# Substitutions in a nanobody against a DUF1904 protein

The target was a DUF1904 domain-containing protein from unclassified Gammaproteobacteria.

Target sequence: MSKFIATIQQGHNADDLREHLAKGLQNIAIESFGKEAANSEVKWKVIPKSFAWTAGKPSRTSALICVVPEDLEFETRAKFMAQINDYWVGQTGANPNELLIFTLNNGY

Starting nanobody, numbered sequentially along its chain: QVQLVESGGGLVQAEGSLRLSCLVSGDIGNNYAMGWYRQAPGKQREFVARIFYNDETDYADSVRGRFTISKDNSKKTLYLQMGSLQPEDTAVYYCRLLYGDSYWGQGTQVTVSS

Folding the sequences together gives this model.
């Protein structure tokens, strides 16, 4: 059961870094939600270039969907999302304006 | 425009040492990663070492313990200290920058004689 879904376009730097990124994302989840998050995994979806659009035209946008515990307080959720963003951007060199992060509750 | 220029390659005897440098020119921010790759004649380009924005490093198994990657953010320079060199380390070494896209240098030849 995946805790992260990472959708990236062909040629994205993250594609060369999958194992490394997955471990880092797992560590952030453990820090945020405890040892039960240790079984987090990342499901990777690689789509062709230009198959993502932003503001009505092709873009280089990637998306991270993170499944989080129910009933998180706003501050805990925001801190987790900020940590995910800073980690991903810092490790891949991605432009932060080309990364979308979503959190979903476990029941979705 | 971002450009990478490798230097420091050359001929060295087996068990010798060599230090490669990669200068990044152009305007880049602070959130980037860099790495070294190599390509021997007739072979595919392979990963050697990488360093992330937080100075975390990763190495190919074939070079772990012999090579050390480092960077100097103030000089926009990436280094590869290569020790205990063997003839199988002979290759063109390429610098890579992960900053938005990937950027590649034109390579520097390293030749290790027996």
């Amino acid at each position: 059961m995946s805790k992260f879904i990472a959708t990236i376009q062909q040629g994205h730097n993250a594609d060369d870094l999958r194992e490394h990124l997955a471990k880092g994302l797992q560590n952030i989840a453990i820090e945020s939600f405890g040892k039960e998050a240790a079984n987090s995994e990342v499901k990777w979806k690689v789509i062709p270039k230009s198959f993502a659009w932003t503001a009505g035209k092709p873009s280089r946008t990637s998306a991270l969907i993170c499944v989080v515990p129910e009933d998180l307080e706003f501050e805990t959720r925001a801190k987790f999302m900020a940590q995910i963003n800073d980690y991903w951007v810092g490790q891949t060199g991605a432009n932060p304006n080309e990364l979308l992060i979503f959190t979903l509750n476990n029941g979705y | 425009q971002v450009q990478l220029v490798e230097s420091g390659g050359g001929l060295v005897q087996a068990e010798g040492s060599l230090r490669l440098s990669c200068l990044v020119s152009g305007d880049i921010g602070n959130n980037y990663a860099m790495g070294w790759y190599r390509q021997a004649p007739g072979k595919q380009r392979e990963f050697v070492a990488r360093i992330f924005y937080n100075d975390e490093t990763d190495y190919a198994d074939s070079v772990r313990g012999r090579f050390t990657i480092s960077k100097d953010n103030s000089k926009k320079t990436l280094y590869l200290q290569m020790g205990s060199l063997q003839p199988e380390d002979t290759a063109v070494y390429y610098c890579r920058l992960l900053y938005g896209d990937s950027y590649w240098g034109q390579g520097t030849q390293v030749t290790v004689s027996s």

All structures and binding outcomes were computed predictions, and none was measured.

## Step 1: Leu98Phe + Gly100Arg

In the binder's CDR3 loop, Leu98 rested against target Asn13, while the Gly100 backbone hydrogen-bonded to target Asn13, Arg60 and Gly93. In the presence of Leu98Phe + Gly100Arg, predicted binding appeared enhanced, and this variant became the incumbent, the design on which further substitutions were made.

Phe98 reached target Leu17 as well as Asn13. Arg100 lost the Arg60 bond but added one to the target's Gly93 backbone and lay against Asn95; binder Tyr32 also met Gly93. The larger side chains probably covered more surface, although neither could be credited alone.

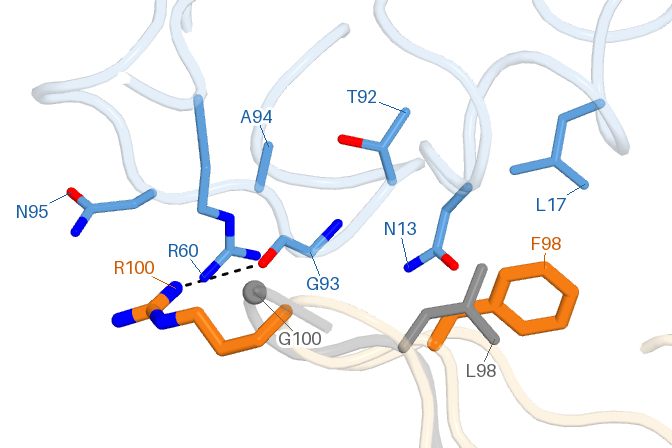
Leu98Phe + Gly100Arg near target Asn13, Leu17, Gly93 and Asn95, with old side chains gray, new ones orange and target residues blue. Each close-up shows one of several predicted models, with close polar atoms joined by dashes; the text goes by what most predictions agree on, which may be fewer bonds.

## Step 2: Phe98Thr

Threonine replaced the binder ring that spanned target Asn13 and Leu17. Predicted engagement fell far below the incumbent's. No reliable binding geometry emerged, suggesting that a short, polar side chain could not bridge these helical residues.

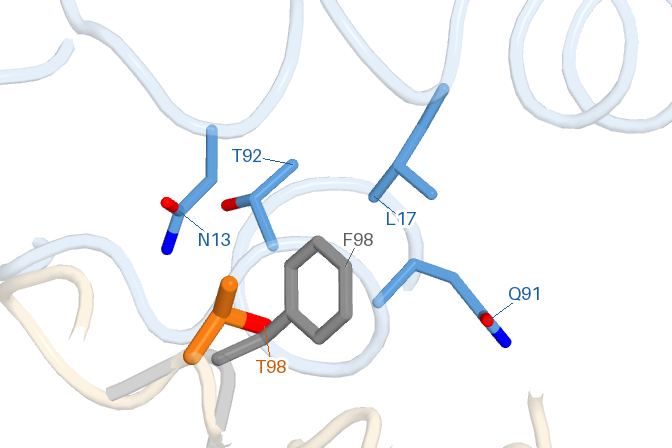
Phe98Thr, superimposed on the incumbent's pose, beside target Asn13 and Leu17.

## Step 3: Tyr99Trp

Binder Tyr99 only grazed target Asn13 and Gly93. Variant Tyr99Trp showed a large loss in predicted affinity. Its placement was uncertain, and tyrosine's slight contacts did not explain the loss.

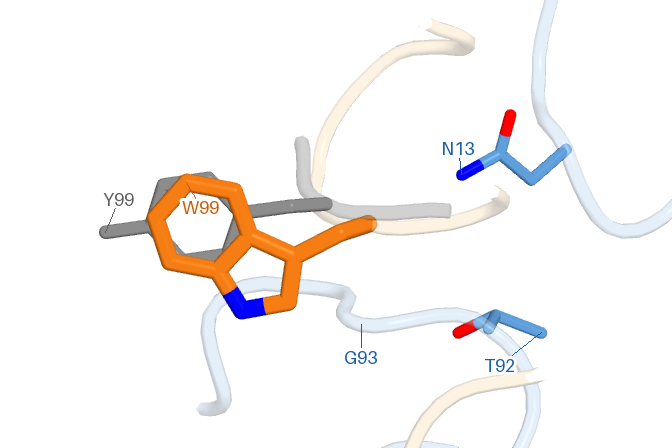
Tyr99Trp near target Asn13, Thr92 and Gly93.

## Step 4: Phe52Tyr + Glu56Asp

In the binder's CDR2, Phe52 lay against target Leu17, His20 and Gln91, and Glu56 brushed His20. With Phe52Tyr + Glu56Asp, modelled binding appeared diminished. Tyr52 kept the same partners, whereas Asp56 had no lasting contact. Either the added hydroxyl or the shorter acid could have been responsible.

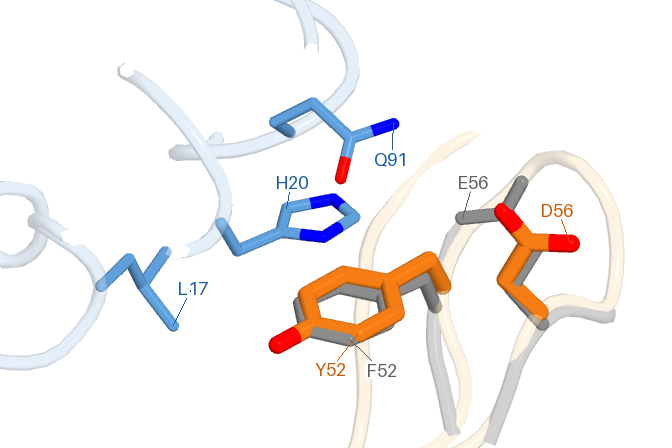
Phe52Tyr + Glu56Asp near target Leu17, His20 and Gln91.

## Step 5: Phe52Tyr + Arg96His

The same ring substitution was paired with histidine at binder Arg96, which formed a salt bridge with target Asp16 and a hydrogen bond with Asn13. Computed engagement was sharply reduced relative to the incumbent, and the complex could not be modelled reliably. Histidine, shorter and mostly neutral, probably could not sustain the salt bridge, though its effect was not isolated.

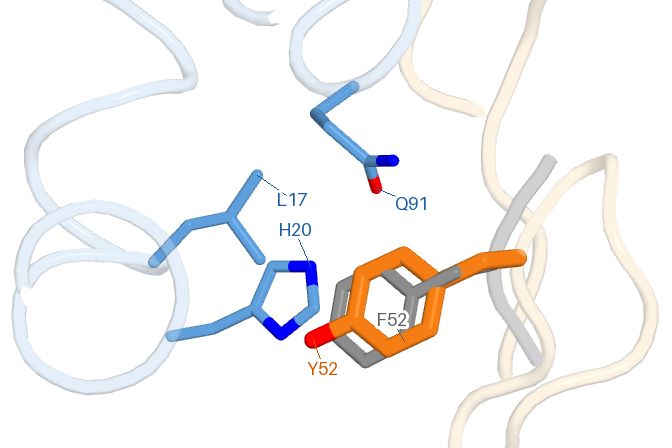
Phe52Tyr, overlaid on the incumbent's pose, with target Leu17, His20 and Gln91.

## Step 6: Phe52Leu + Tyr99Glu

Two binder rings were removed: Phe52, against target Leu17, His20 and Gln91, and Tyr99, skirting Asn13 and Gly93. The variant suffered a large loss in predicted affinity and had no convincing placement. Lost aromatic packing, the new charge or both may have contributed.

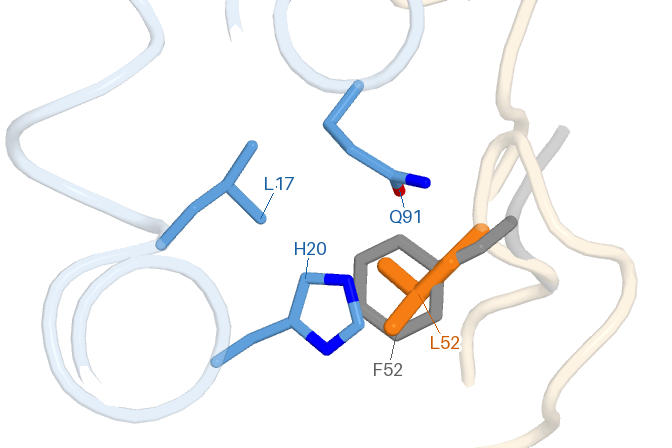
Phe52Leu, superimposed on the incumbent's pose, beside target Leu17, His20 and Gln91.

## Step 7: Ser102Ile

Binder Ser102 hydrogen-bonded to target Asn13. In the presence of Ser102Ile, predicted binding appeared greatly diminished, with no well-defined complex. Isoleucine lacks the hydroxyl for that bond, and its branched bulk may have crowded the site.

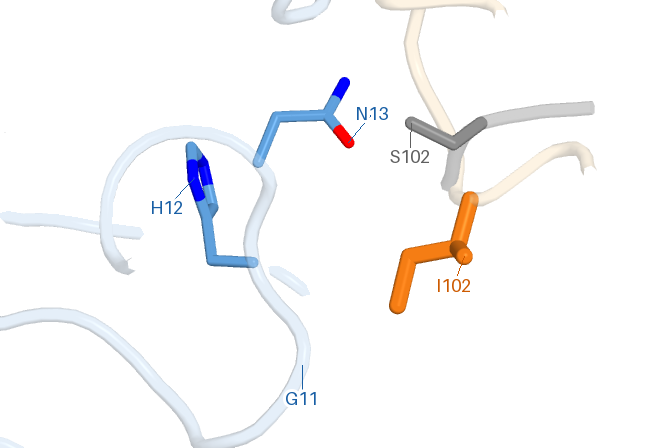
Ser102Ile near target Gly11, His12 and Asn13.

## Step 8: Tyr53Ile

Binder Tyr53 leaned on Gly90 in a target helix. Tyr53Ile improved predicted engagement and was carried forward. Ile53 kept the Gly90 contact, and binder Asp101 gained packing against target Arg60. A compact hydrocarbon may have sat more easily against the backbone that glycine leaves exposed.

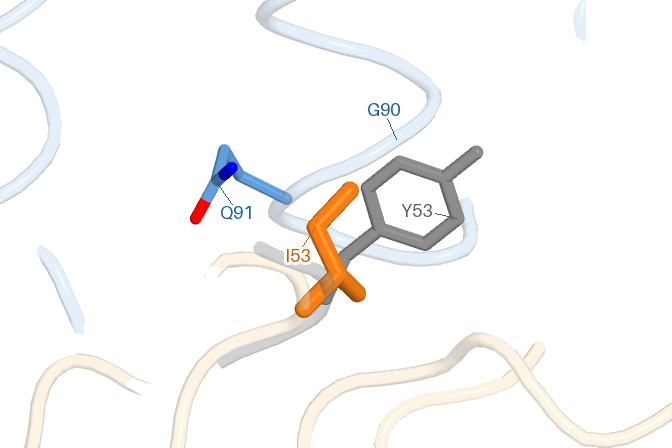
Tyr53Ile beside target Gly90 and Gln91.

## Step 9: Ala33Val

Ala33, in the binder's CDR1, scarcely reached target Gln91. Variant Ala33Val showed a gain in computed affinity and became the incumbent. Valine packed against Gln91, plausibly filling a small gap. The gain came despite lost packing between binder Phe52 and target Leu17, and between binder Asp101 and target Arg60.

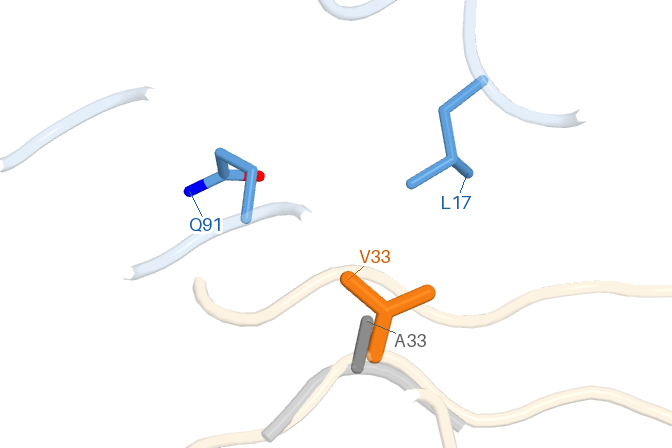
Ala33Val near target Leu17 and Gln91.

## Step 10: Arg100Ser

The side chain of binder Arg100 hydrogen-bonded to the target backbone at Gly93 and Ala94 and lay along Asn95. With Arg100Ser, predicted binding appeared diminished. Serine retained only the bonds from its own backbone to target Asn13 and Gly93, suggesting that arginine's long reach to the loop carbonyls mattered.

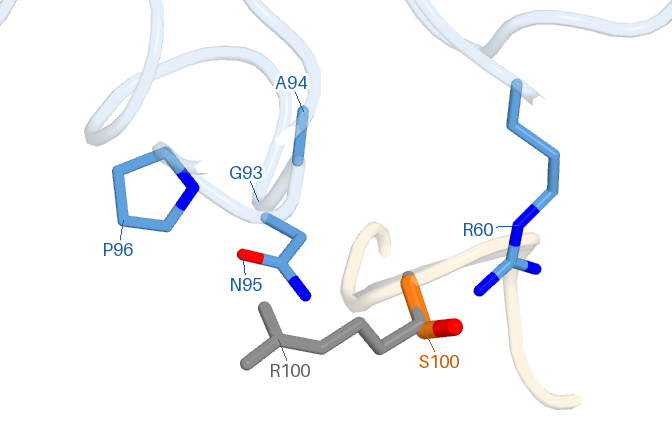
Arg100Ser near target Arg60, Gly93, Ala94 and Asn95.

## Step 11: Phe52Arg

Binder Phe52 now rested on target His20 alone. The effect of Phe52Arg was a steep reduction in modelled engagement, leaving the binding geometry unresolved. A flexible cation was probably a poor replacement for a nonpolar ring against histidine.

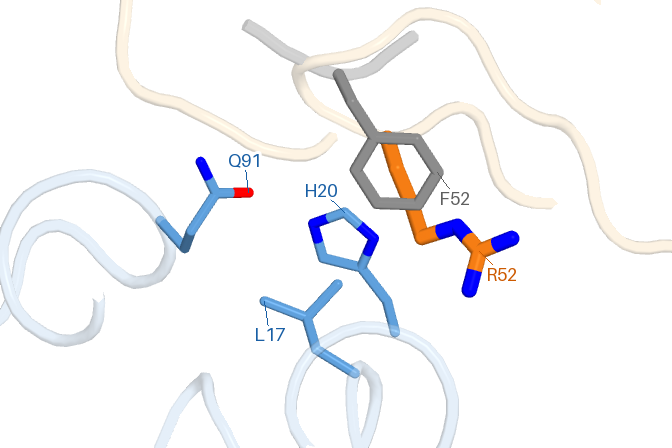
Phe52Arg with target Leu17, His20 and Gln91.

## Step 12: Val33Asn

Binder Val33 sat against target Gln91. Variant Val33Asn showed essentially no change in predicted affinity, and valine was retained. Asparagine hydrogen-bonded to both the backbone and side chain of Gln91. The cost of stripping water from these polar groups may have offset the new bonds.

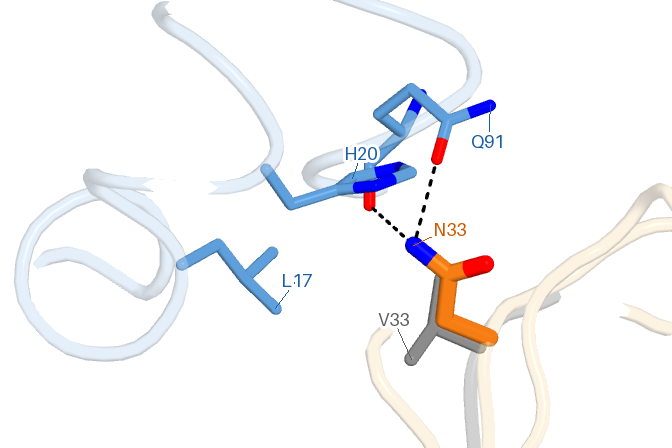
Val33Asn near target Leu17, His20 and Gln91.

## Step 13: Phe98Ser

Binder Phe98 still covered target Asn13 and Leu17. In the presence of Phe98Ser, computed binding appeared much weaker, and no dependable pose was found. As with threonine, a small hydroxyl-bearing residue presumably left the ring's space unfilled.

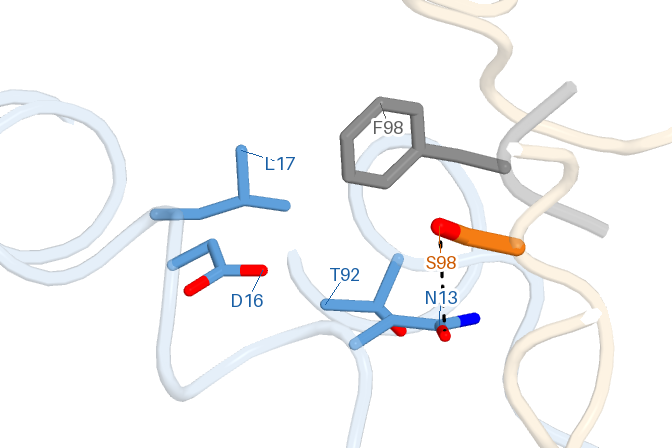
Phe98Ser beside target Asn13, Asp16 and Leu17.

## Step 14: Phe52Gln

Glutamine replaced binder Phe52, the partner of target His20. Predicted engagement dropped far below the incumbent's, and the nanobody's position became uncertain. A flexible amide apparently could not supply the ring's broad packing face.

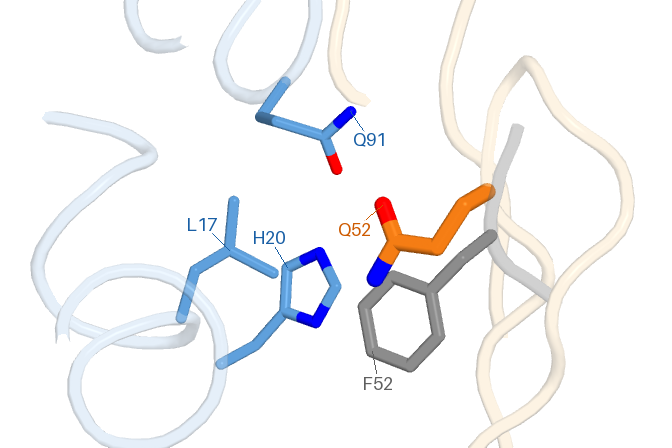
Phe52Gln near target Leu17, His20 and Gln91.

## Step 15: Ile53Tyr

Binder Ile53, by now against target Gln91, was returned to tyrosine. The variant showed a large loss in expected affinity and could not be placed reliably. Tyrosine had been accommodated earlier alongside binder Ala33, so Val33 may have left it less room around Gln91.

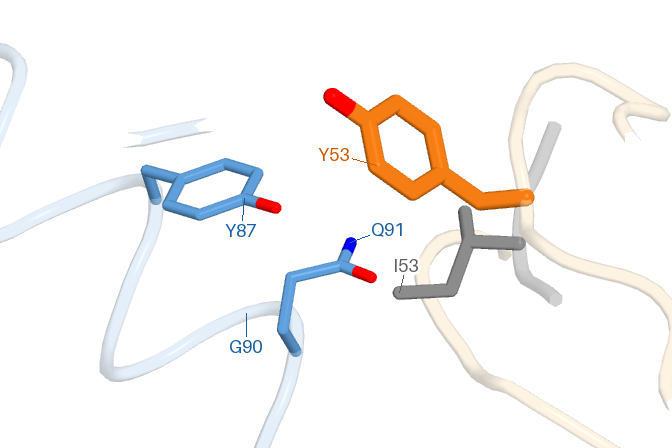
Ile53Tyr beside target Tyr87, Gly90 and Gln91.

## Step 16: Ser102Asn

Binder Ser102, hydrogen-bonded to target Asn13, was exchanged for asparagine. With this substitution, modelled binding appeared greatly diminished. Asn102 held no stable target contact, although binder Arg100 gained packing on target Ala94. Polarity alone seemed insufficient; the bond probably depended on serine's short reach.

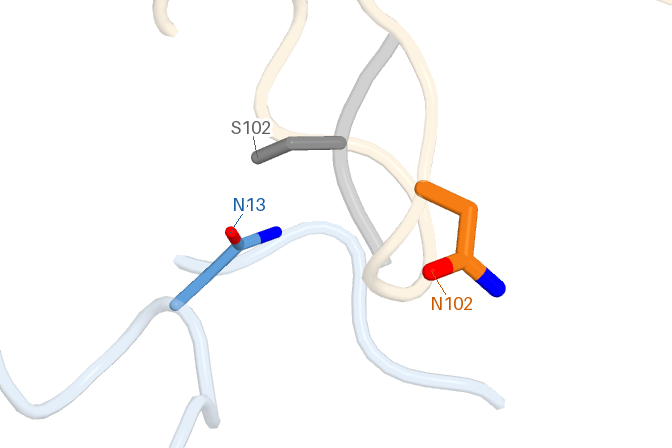
Ser102Asn beside target Asn13.

## Step 17: Val33Gln

Glutamine replaced binder Val33 opposite target Gln91. Predicted engagement was severely reduced relative to the incumbent, with no trustworthy arrangement of the complex. Because asparagine had been tolerated, excess length was a likelier cause than polarity.

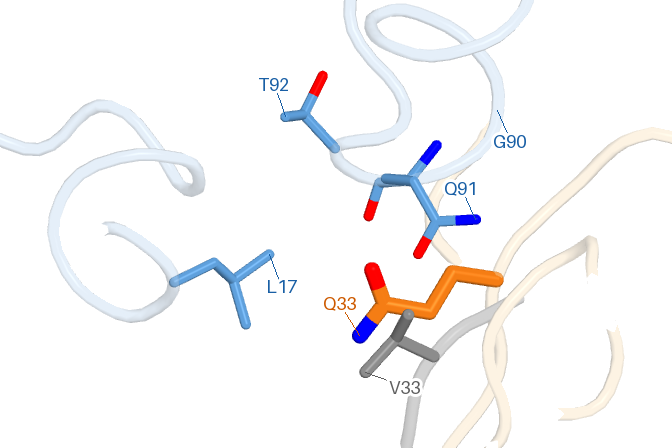
Val33Gln near target Leu17, Gly90, Gln91 and Thr92.

## Step 18: Phe52His

Binder Phe52, lying on target His20, was replaced by a smaller, polar ring. Variant Phe52His showed a large loss in computed affinity. His52 still touched His20, so the contacts did not explain the result; a less hydrophobic face was one possible cause.

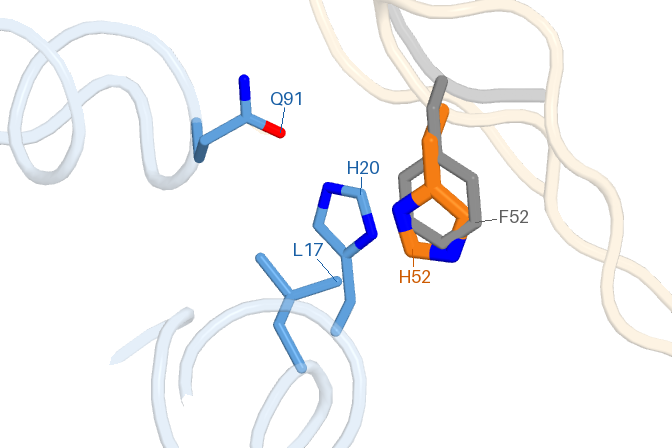
Phe52His with target Leu17, His20 and Gln91.

## Step 19: Phe52Tyr + Asn54Asp

Binder Phe52 contacted target His20, while Asn54 had no persistent target partner. In the presence of Phe52Tyr + Asn54Asp, predicted binding appeared essentially unaffected, and the incumbent stood. Tyr52 kept the His20 contact and Asp54 remained unengaged. Preserving the six-membered ring may have sufficed here, although opposing effects could have cancelled.

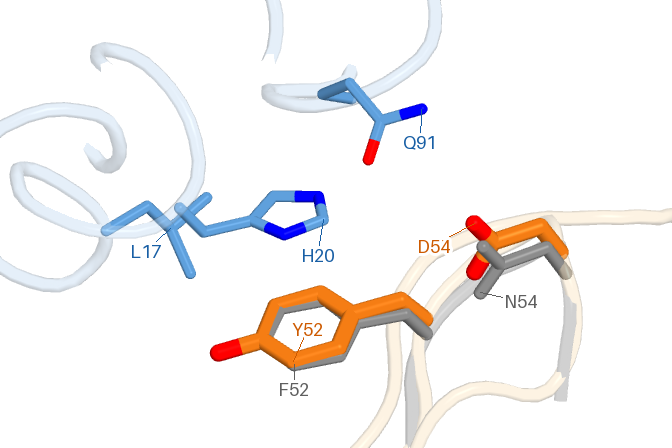
Phe52Tyr + Asn54Asp near target Leu17, His20 and Gln91.

## The resulting design

The best design carried Ala33Val + Tyr53Ile + Leu98Phe + Gly100Arg. It was predicted to bind far better than the starting nanobody, with moderate confidence in the modelled interface.

Final sequence: QVQLVESGGGLVQAEGSLRLSCLVSGDIGNNYVMGWYRQAPGKQREFVARIFINDETDYADSVRGRFTISKDNSKKTLYLQMGSLQPEDTAVYYCRLFYRDSYWGQGTQVTVSS

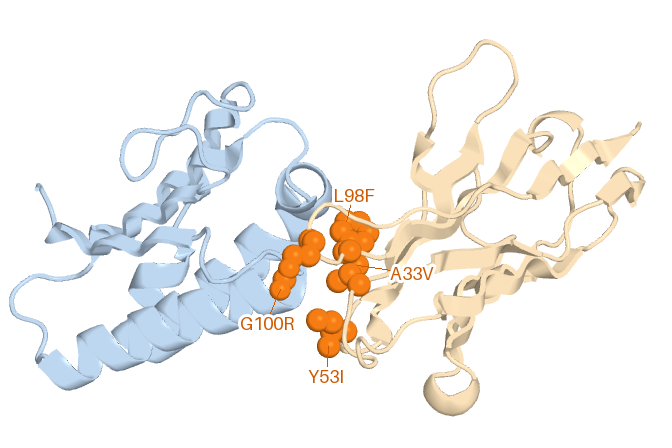
The final complex, with the target pale blue, the binder pale orange and side chains that differ from the start as orange spheres.

## What the target wanted from a binder

The predictions favored a CDR3 fitted closely to the target's helical Asn13, Asp16 and Leu17. Binder Arg96 supplied a long cation for Asp16, Phe98 a broad ring across Asn13 and Leu17, and Ser102 a small hydrogen-bonding group for Asn13. Binder Arg100 engaged the target loop from Gly93 to Asn95, and Asp101 formed a salt bridge with target Arg60.

In the other loops, they favored a six-membered aromatic ring at binder position 52 against target His20, with binder Arg50 resting on target Leu17. Target Gln91 was best met by compact binder side chains: isoleucine at 53, and valine or asparagine at 33.

The models disfavored small polar residues at binder position 98, isoleucine or asparagine at 102, serine at 100, and arginine, glutamine or histidine at 52. They also argued against glutamine at 33, tyrosine at 53 and tryptophan at 99, where even a residue with little target contact proved sensitive to replacement.